A tryptophan on one of the target's helices offers its broad ring to an incoming binder, with leucines, a phenylalanine and an open strand edge nearby. The target is a FAS1-like dehydratase domain-containing protein from Pseudomonadota, and its partner is an 89-residue minibinder.

Target sequence: MSAETLAQMERSLKAMEGPLGPVDSMPIESISVRRMALTLDNFDPIHYDEAAARARGYRGVVAPWPLVWLIFFNCREAPLVFDFGRATLHGEDSYEFHEPMIVGDVITVSAAVERTSVKRGKSGAMGVIVTRREFRNQLGQLCAVMSTTNLRR

Starting binder: SAAALRALMQKVLNVPVDSKKKIRFVASEDDADEDDPNVIPGTPKEKRALFLAMLEKARQLFGPDDEEVDEDDPQAILPAALKAIMRPN

Modelled complex:
Amino acid sequence: MSAETLAQMERSLKAMEGPLGPVDSMPIESISVRRMALTLDNFDPIHYDEAAARARGYRGVVAPWPLVWLIFFNCREAPLVFDFGRATLHGEDSYEFHEPMIVGDVITVSAAVERTSVKRGKSGAMGVIVTRREFRNQLGQLCAVMSTTNLRR
Amino acid sequence: SAAALRALMQKVLNVPVDSKKKIRFVASEDDADEDDPNVIPGTPKEKRALFLAMLEKARQLFGPDDEEVDEDDPQAILPAALKAIMRPN
């Protein structure tokens, strides 16, 4: 790869950093929480019974963490758009868990390309794109982070 | 085996609600770091199979009886599973 082509790739990647609008939201409903928990064979009463959840110190019926997938796929996100390369490979997904999500919460998902870089491999340079998604409740508390690393070549 | 996949599903997907852990699903074998305690054990193929199995189970439990879906096609099974979980009573 020429120095000029590499420099253009680096400029293209840097220009991708920033929000991937729109910011989108959905409410957490008890039926979705119950069905997710049943799907997972998770029978902890905190996912079903408000009194049990409150007795354990939660604000209400607690969503199992995999509900972030339902929220992510239901909310809109702008696609990654490339002006270089031929293929995008999926590298890694990572999750952070913080404040529990509670039935009745309205979860807002904000996505951004957090970081880009160039990785050199045997087949040449690849773009590395890290997208970070933050899930926040109506109180502004961070509930979860879902990050994806993509490789563009 | 189905029993082994179910056991992995229970370990991975039933992370305690109050756990402040960073959990990694590595999709590429080249990026795997099996010594990282935050990395979910299993190959990328096993993890994709786990995700698809979860989606199919949700569809089977809560989806319309008359809906036919290619369970091995993520583009088909994912929307069907989400619909099944979110459907009104």

Nothing here is measured in a lab: every structure and every effect comes from a computational prediction. Mutations always refer to the binder. Each mutant is compared with the template, the best design so far, which at first is the starting binder.

## Mutant 1

Does K20V+R24W+A58I bind more tightly or more loosely than the template?

Prediction: Far more loosely. In the template, binder Arg24 forms a salt bridge with target Glu92, Ala58 rests against target Thr39, and Lys20 only grazes target Phe97. Isoleucine may crowd Thr39, or tryptophan may fit poorly, but the mutant has no reliable pose to show which.

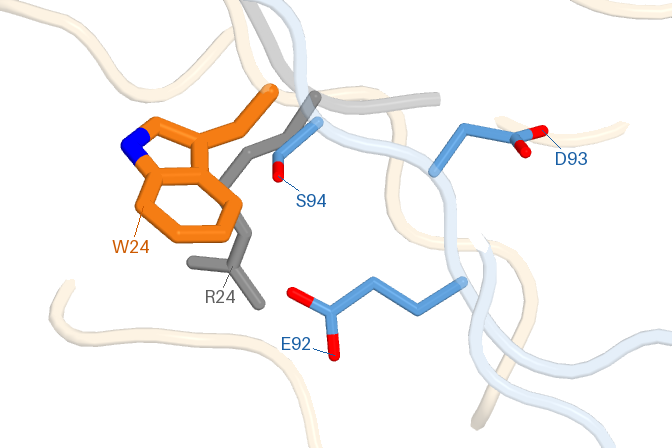
R24W beside target Glu92, Asp93 and Ser94, with the old side chain gray, the new one orange and target residues blue. Dashes in these pictures mark polar contacts in a single prediction; only those that persist from model to model count as bonds in the text.

## Mutant 2

Would you expect D18N+K21H+M86G to help the binder engage the target?

Prediction: No, it should hinder engagement severely, leaving no credible complex. Binder Asp18 and Lys21 are peripheral, whereas Met86 lies against target Leu70 and Asn74. Glycine removes that side chain and tends to loosen helices, making it the likeliest cause.

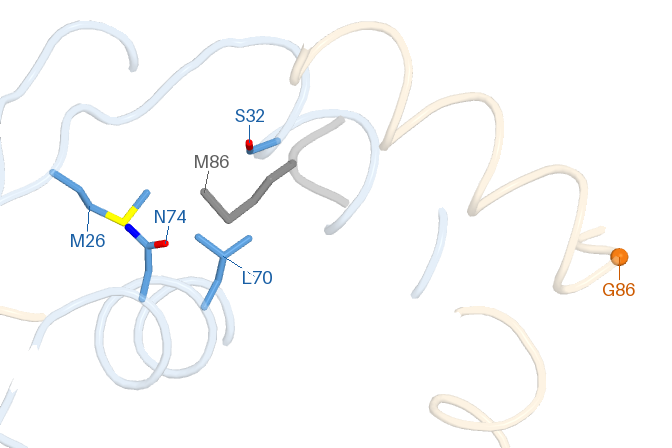
M86G on the template's pose, near target Leu70 and Asn74.

## Mutant 3

Is binding impaired by M54Y+A84W?

Prediction: Yes, greatly, and the binder's placement becomes uncertain. Binder Met54 nestles against target Leu40 and Trp69, where a rigid tyrosine may not fit. Binder Ala84 hydrogen-bonds to target Arg35 through its backbone, a bond that needs no large side chain.

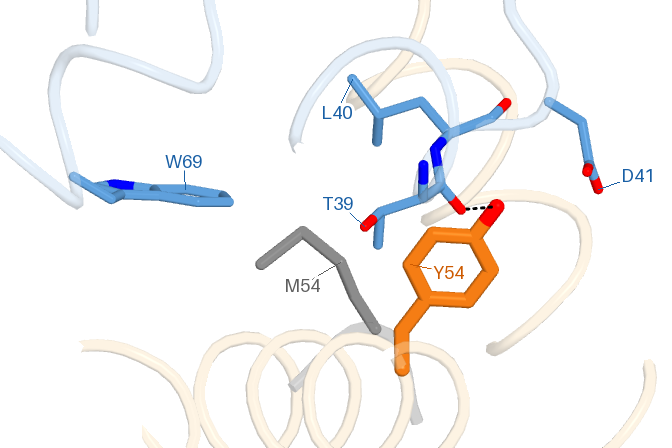
M54Y among target Thr39, Leu40, Asp41 and Trp69.

## Mutant 4

What is the impact of R24N+F62I+L82A on binding strength?

Prediction: It decreases sharply, with no dependable pose. The mutations remove the charge paired with target Glu92, the ring against target Arg35 and Leu38, and most of the leucine touching target Leu70 and Phe73. Any of these losses could contribute.

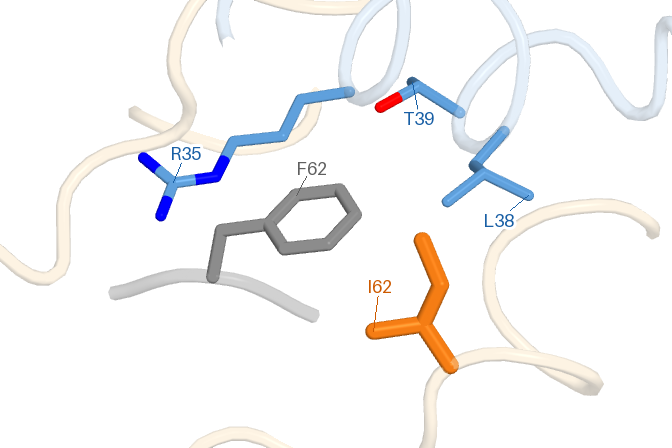
F62I on the template's pose, near target Arg35, Leu38 and Thr39.

## Mutant 5

Does K22Y+R24Y tighten or loosen binding?

Prediction: Neither; it binds about as well, and the template stays. Binder Lys22 touches target Ser94 and Glu96, while its replacement hydrogen-bonds to Glu96. Tyr24 gives up the salt bridge to target Glu92 and leans on Ser94. That bridge appears replaceable, perhaps because the new contacts compensate.

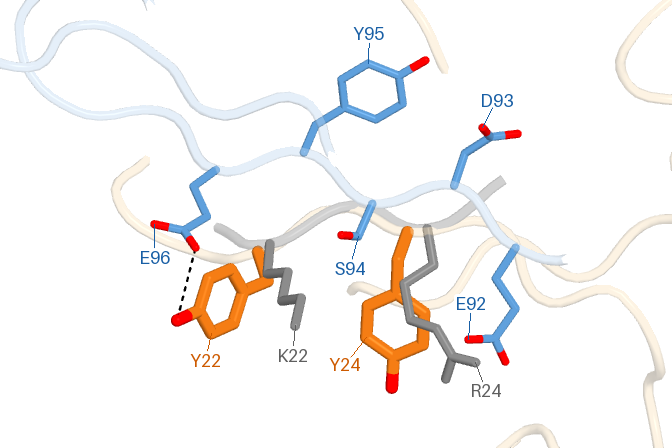
K22Y and R24Y along the target strand from Glu92 to Glu96.

## Mutant 6

Should F25G+F51I+M86V help engagement?

Prediction: No, it should hinder it badly, and no convincing pose emerges. Binder Phe25 meets target Tyr95, Phe51 meets target Trp69, and Met86 meets target Leu70. Shrinking them together probably strips away much of the hydrophobic interface.

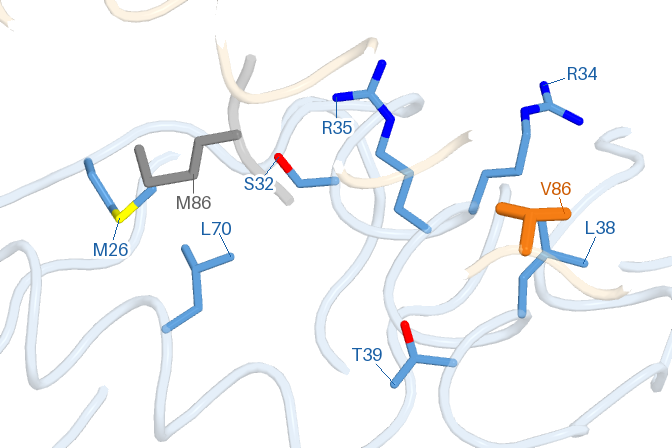
M86V on the template's pose, near target Met26, Arg35 and Leu70.

## Mutant 7

Does P16I+L82F impair binding?

Prediction: Yes, heavily, with no trustworthy complex. Binder Pro16 only brushes target Trp65 but may brace its own loop. Phenylalanine might also be too bulky where binder Leu82 meets target Leu70 and Phe73.

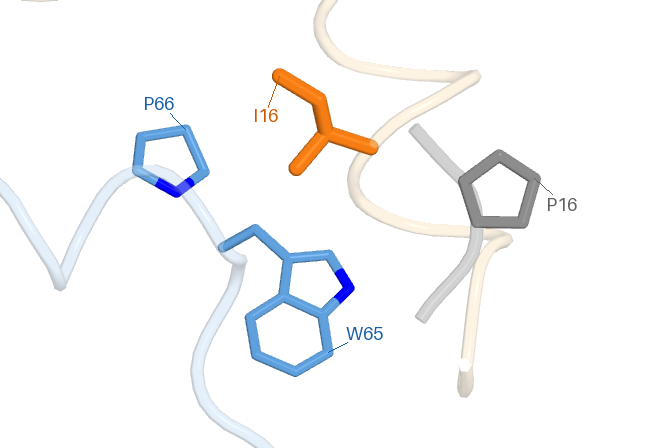
P16I on the template's pose, beside target Trp65 and Pro66.

## Mutant 8

How does M9T+F25H+V26T affect binding strength?

Prediction: It decreases. Binder His25 keeps phenylalanine's backbone bond to target Asp93 and its contact with Tyr95. Thr9 loses a faint touch on target Thr39, and Thr26 stays marginal. The contacts explain little, though a more polar ring may suit Tyr95 less well.

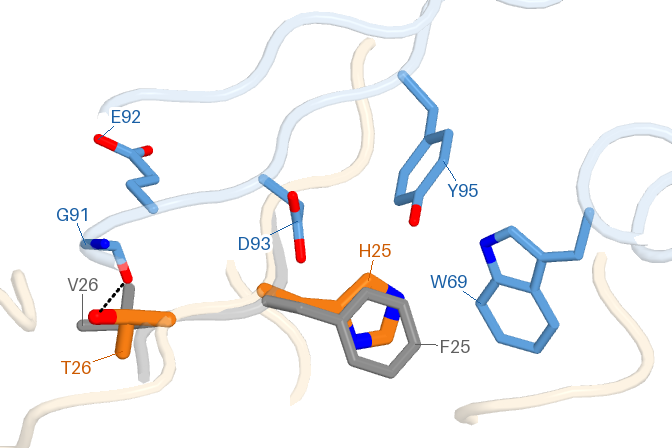
F25H and V26T near target Trp69, Gly91, Asp93 and Tyr95.

## Mutant 9

Does S19I+D31S+M86Y hold the target more tightly or more loosely?

Prediction: Much more loosely, without a reliable pose. Binder Ser19 and Asp31 scarcely reach the target. Suspicion therefore falls on Tyr86, which may be too rigid to settle against target Leu70 and Asn74 as methionine does.

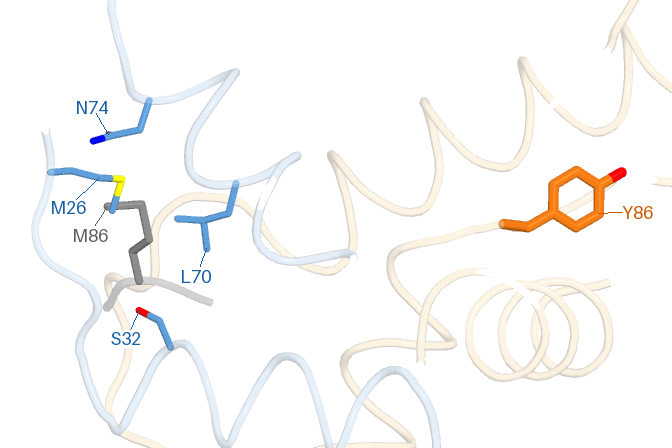
M86Y on the template's pose, near target Leu70 and Asn74.

## Mutant 10

Would Q10N+K21V+L82W help the binder engage?

Prediction: No, it should be a major hindrance, leaving the complex uncertain. Binder Gln10 and Lys21 make only glancing contacts. Tryptophan may overfill the space that binder Leu82 occupies beside target Leu70 and Phe73, although its effect is not isolated.

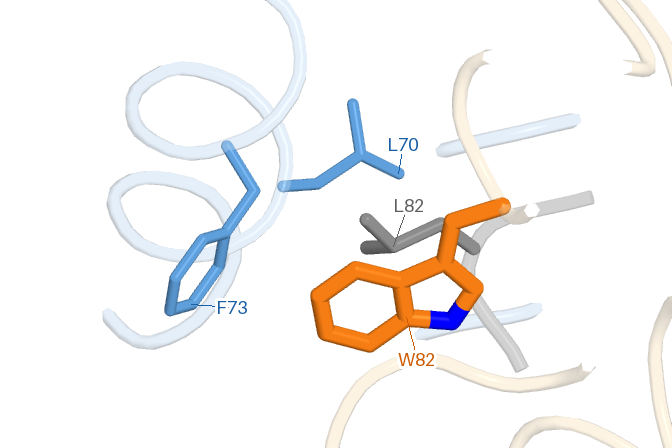
L82W on the template's pose, beside target Leu70 and Phe73.

## Mutant 11

Is binding impaired by I85E+M86S?

Prediction: Yes, severely, and no credible pose remains. Binder Ile85 and Met86 both cover target Leu70. A charged glutamate and a small, polar serine are probably poor partners for that greasy side chain.

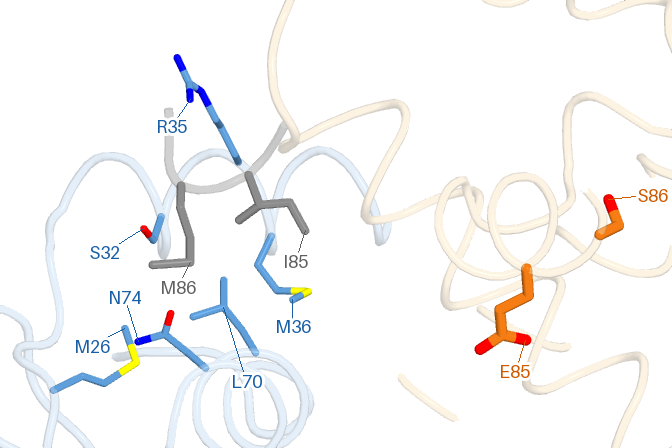
I85E and M86S on the template's pose, near target Ser32, Arg35 and Leu70.

## Mutant 12

What does F25I+A27G+F62L do to binding strength?

Prediction: It falls steeply, with no dependable placement. The binder loses the aromatic rings facing target Tyr95 and Arg35, and aliphatic replacements may not cover the same surfaces. Glycine could also slacken the backbone where binder Ala27 bonds to target Gly91.

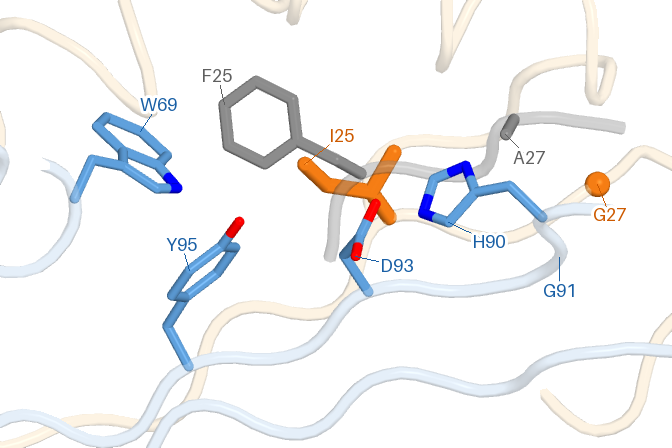
F25I and A27G near target Gly91, Asp93 and Tyr95.

## Mutant 13

Is I23E+A58G a tighter or a looser binder than the template?

Prediction: Far looser, with no convincing complex. Binder Ile23 pairs its backbone with target Tyr95 and rests on Phe97, an aromatic setting where a charge is probably costly. Gly58 also removes the methyl group facing target Thr39.

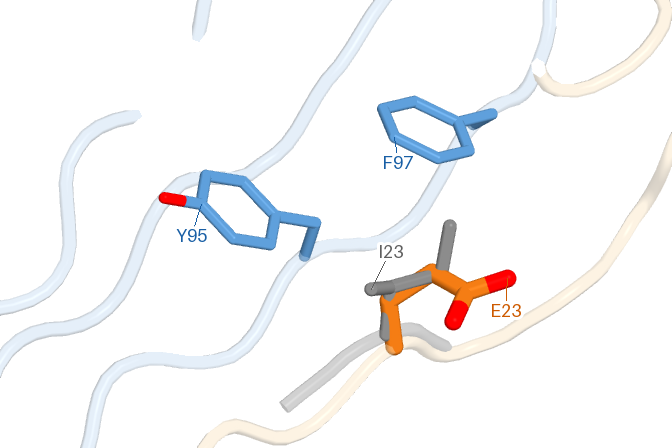
I23E beside target Tyr95 and Phe97.

## Mutant 14

Would you expect K22R+L78I to help engagement?

Prediction: Yes, it should help greatly, and this mutant becomes the template. Binder Arg22 keeps lysine's contact with target Glu96 but not Ser94, and Ile78 touches target Phe73 as leucine does.

Elsewhere, binder Lys47 gains a salt bridge to target Asp93, and Ile23 adds packing against target Tyr95. Binder Val15 and Val17 lose their packing against target Phe97 and Ile46, respectively, and Ala27 loses its backbone bond to target Gly91. A shift in how the binder sits may explain the gain, but neither mutation can be credited alone.

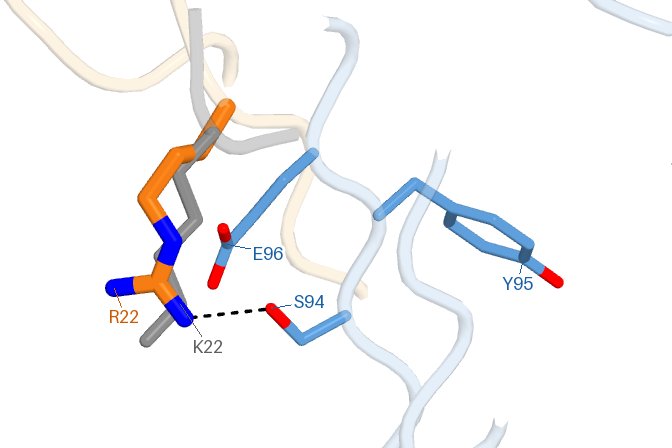
K22R beside target Ser94, Tyr95 and Glu96.

## Mutant 15

Does F25M+A58L impair binding?

Prediction: Yes, greatly, and the pose becomes unreliable. Binder Phe25 lies against target Asp93 and Tyr95, where methionine offers no flat ring. Leucine may also crowd target Thr39, which the small Ala58 already reaches.

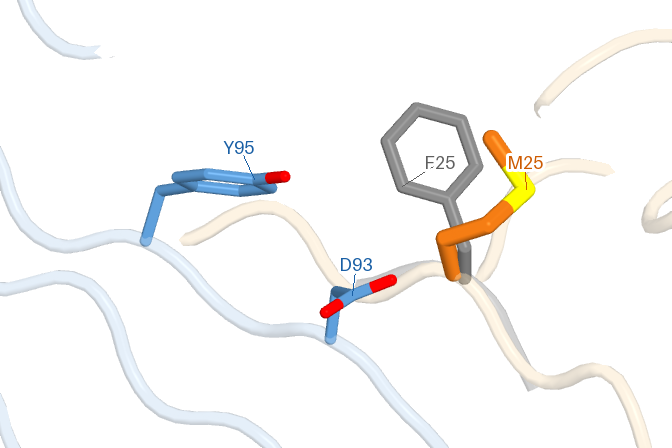
F25M beside target Asp93 and Tyr95.

## Mutant 16

What is the impact of E29D+I78L+P79K on binding strength?

Prediction: It increases greatly, and this mutant, still carrying Arg22, becomes the template. The restored binder Leu78 reaches target Trp69 as well as Phe73. Lys79 also lies against Phe73, whereas proline makes no steady contact. Position 29 stays off the interface.

Binder Met9, Phe25 and Ala27 gain packing against target Leu40, Trp69 and Gly91, respectively, while other contacts lapse, including binder Phe51 with target Phe73. Replacing proline may let the helix settle better. Since position 78 merely reverts, Ile78 is evidently not needed for strong predicted binding.

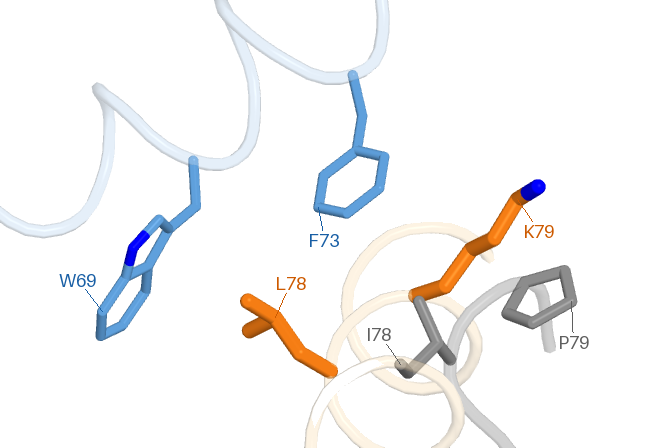
I78L and P79K beside target Trp69 and Phe73, with the old binder laid onto the new pose.

## Mutant 17

Does K11R+V15L+F62Y bind more tightly or more loosely?

Prediction: About equally well, so the template stays. Binder Tyr62 keeps the contact with target Arg35 and adds a hydrogen bond to its backbone. Leu15 reaches target Phe97, whereas valine only skims Trp65, and position 11 has no steady contact. Target Phe73 gains binder Lys83 and Met86 but loses Leu78, so the changes may cancel.

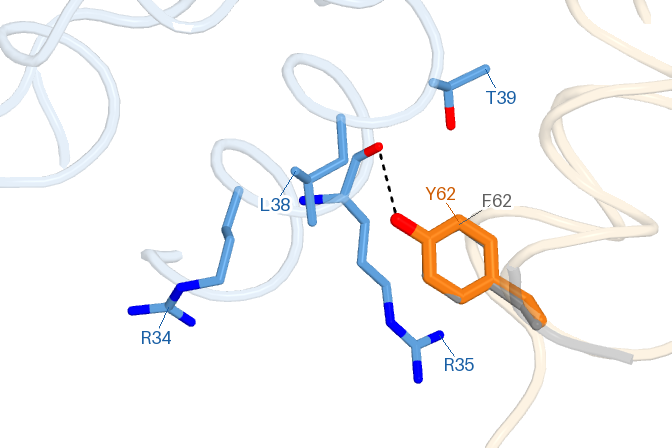
F62Y near target Arg34, Arg35, Leu38 and Thr39.

## What the target wants

The best design overall is mutant 16, which differs from the start by K22R+E29D+P79K and is predicted to bind far better.

Final binder: SAAALRALMQKVLNVPVDSKKRIRFVASDDDADEDDPNVIPGTPKEKRALFLAMLEKARQLFGPDDEEVDEDDPQAILKAALKAIMRPN

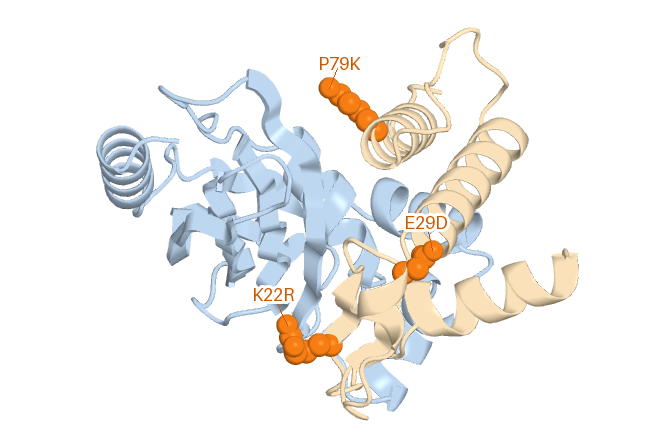
The final complex, with the target pale blue, the binder pale orange and side chains that differ from the start as orange spheres.

The predictions favor hydrophobic cover for target Trp69 and nearby Leu40, Leu70 and Phe73, supplied by binder Leu13, Phe25, Phe51, Met54, Leu78, Leu82 and Met86, with Lys79 also lying against Phe73. They also favor a binder strand paired with target Asp93 and Tyr95, carrying a nonpolar side chain at 23 and phenylalanine at 25. Binder positions 22 and 24 are more permissive, accepting long basic side chains or tyrosines.

Around this core, binder Lys47 and Lys57 pair with target Asp93 and Asp41. Target Arg35 bonds to the binder's C-terminal backbone and meets an aromatic ring, phenylalanine or tyrosine, at binder position 62.

Because every mutant combines mutations, the warnings are inferences. The predictions favor keeping the binder's Ala58, Leu82 and Met86 over larger or smaller substitutes, and they argue against losing the rings at 25 and 62 or putting a negative charge at 23 or 85.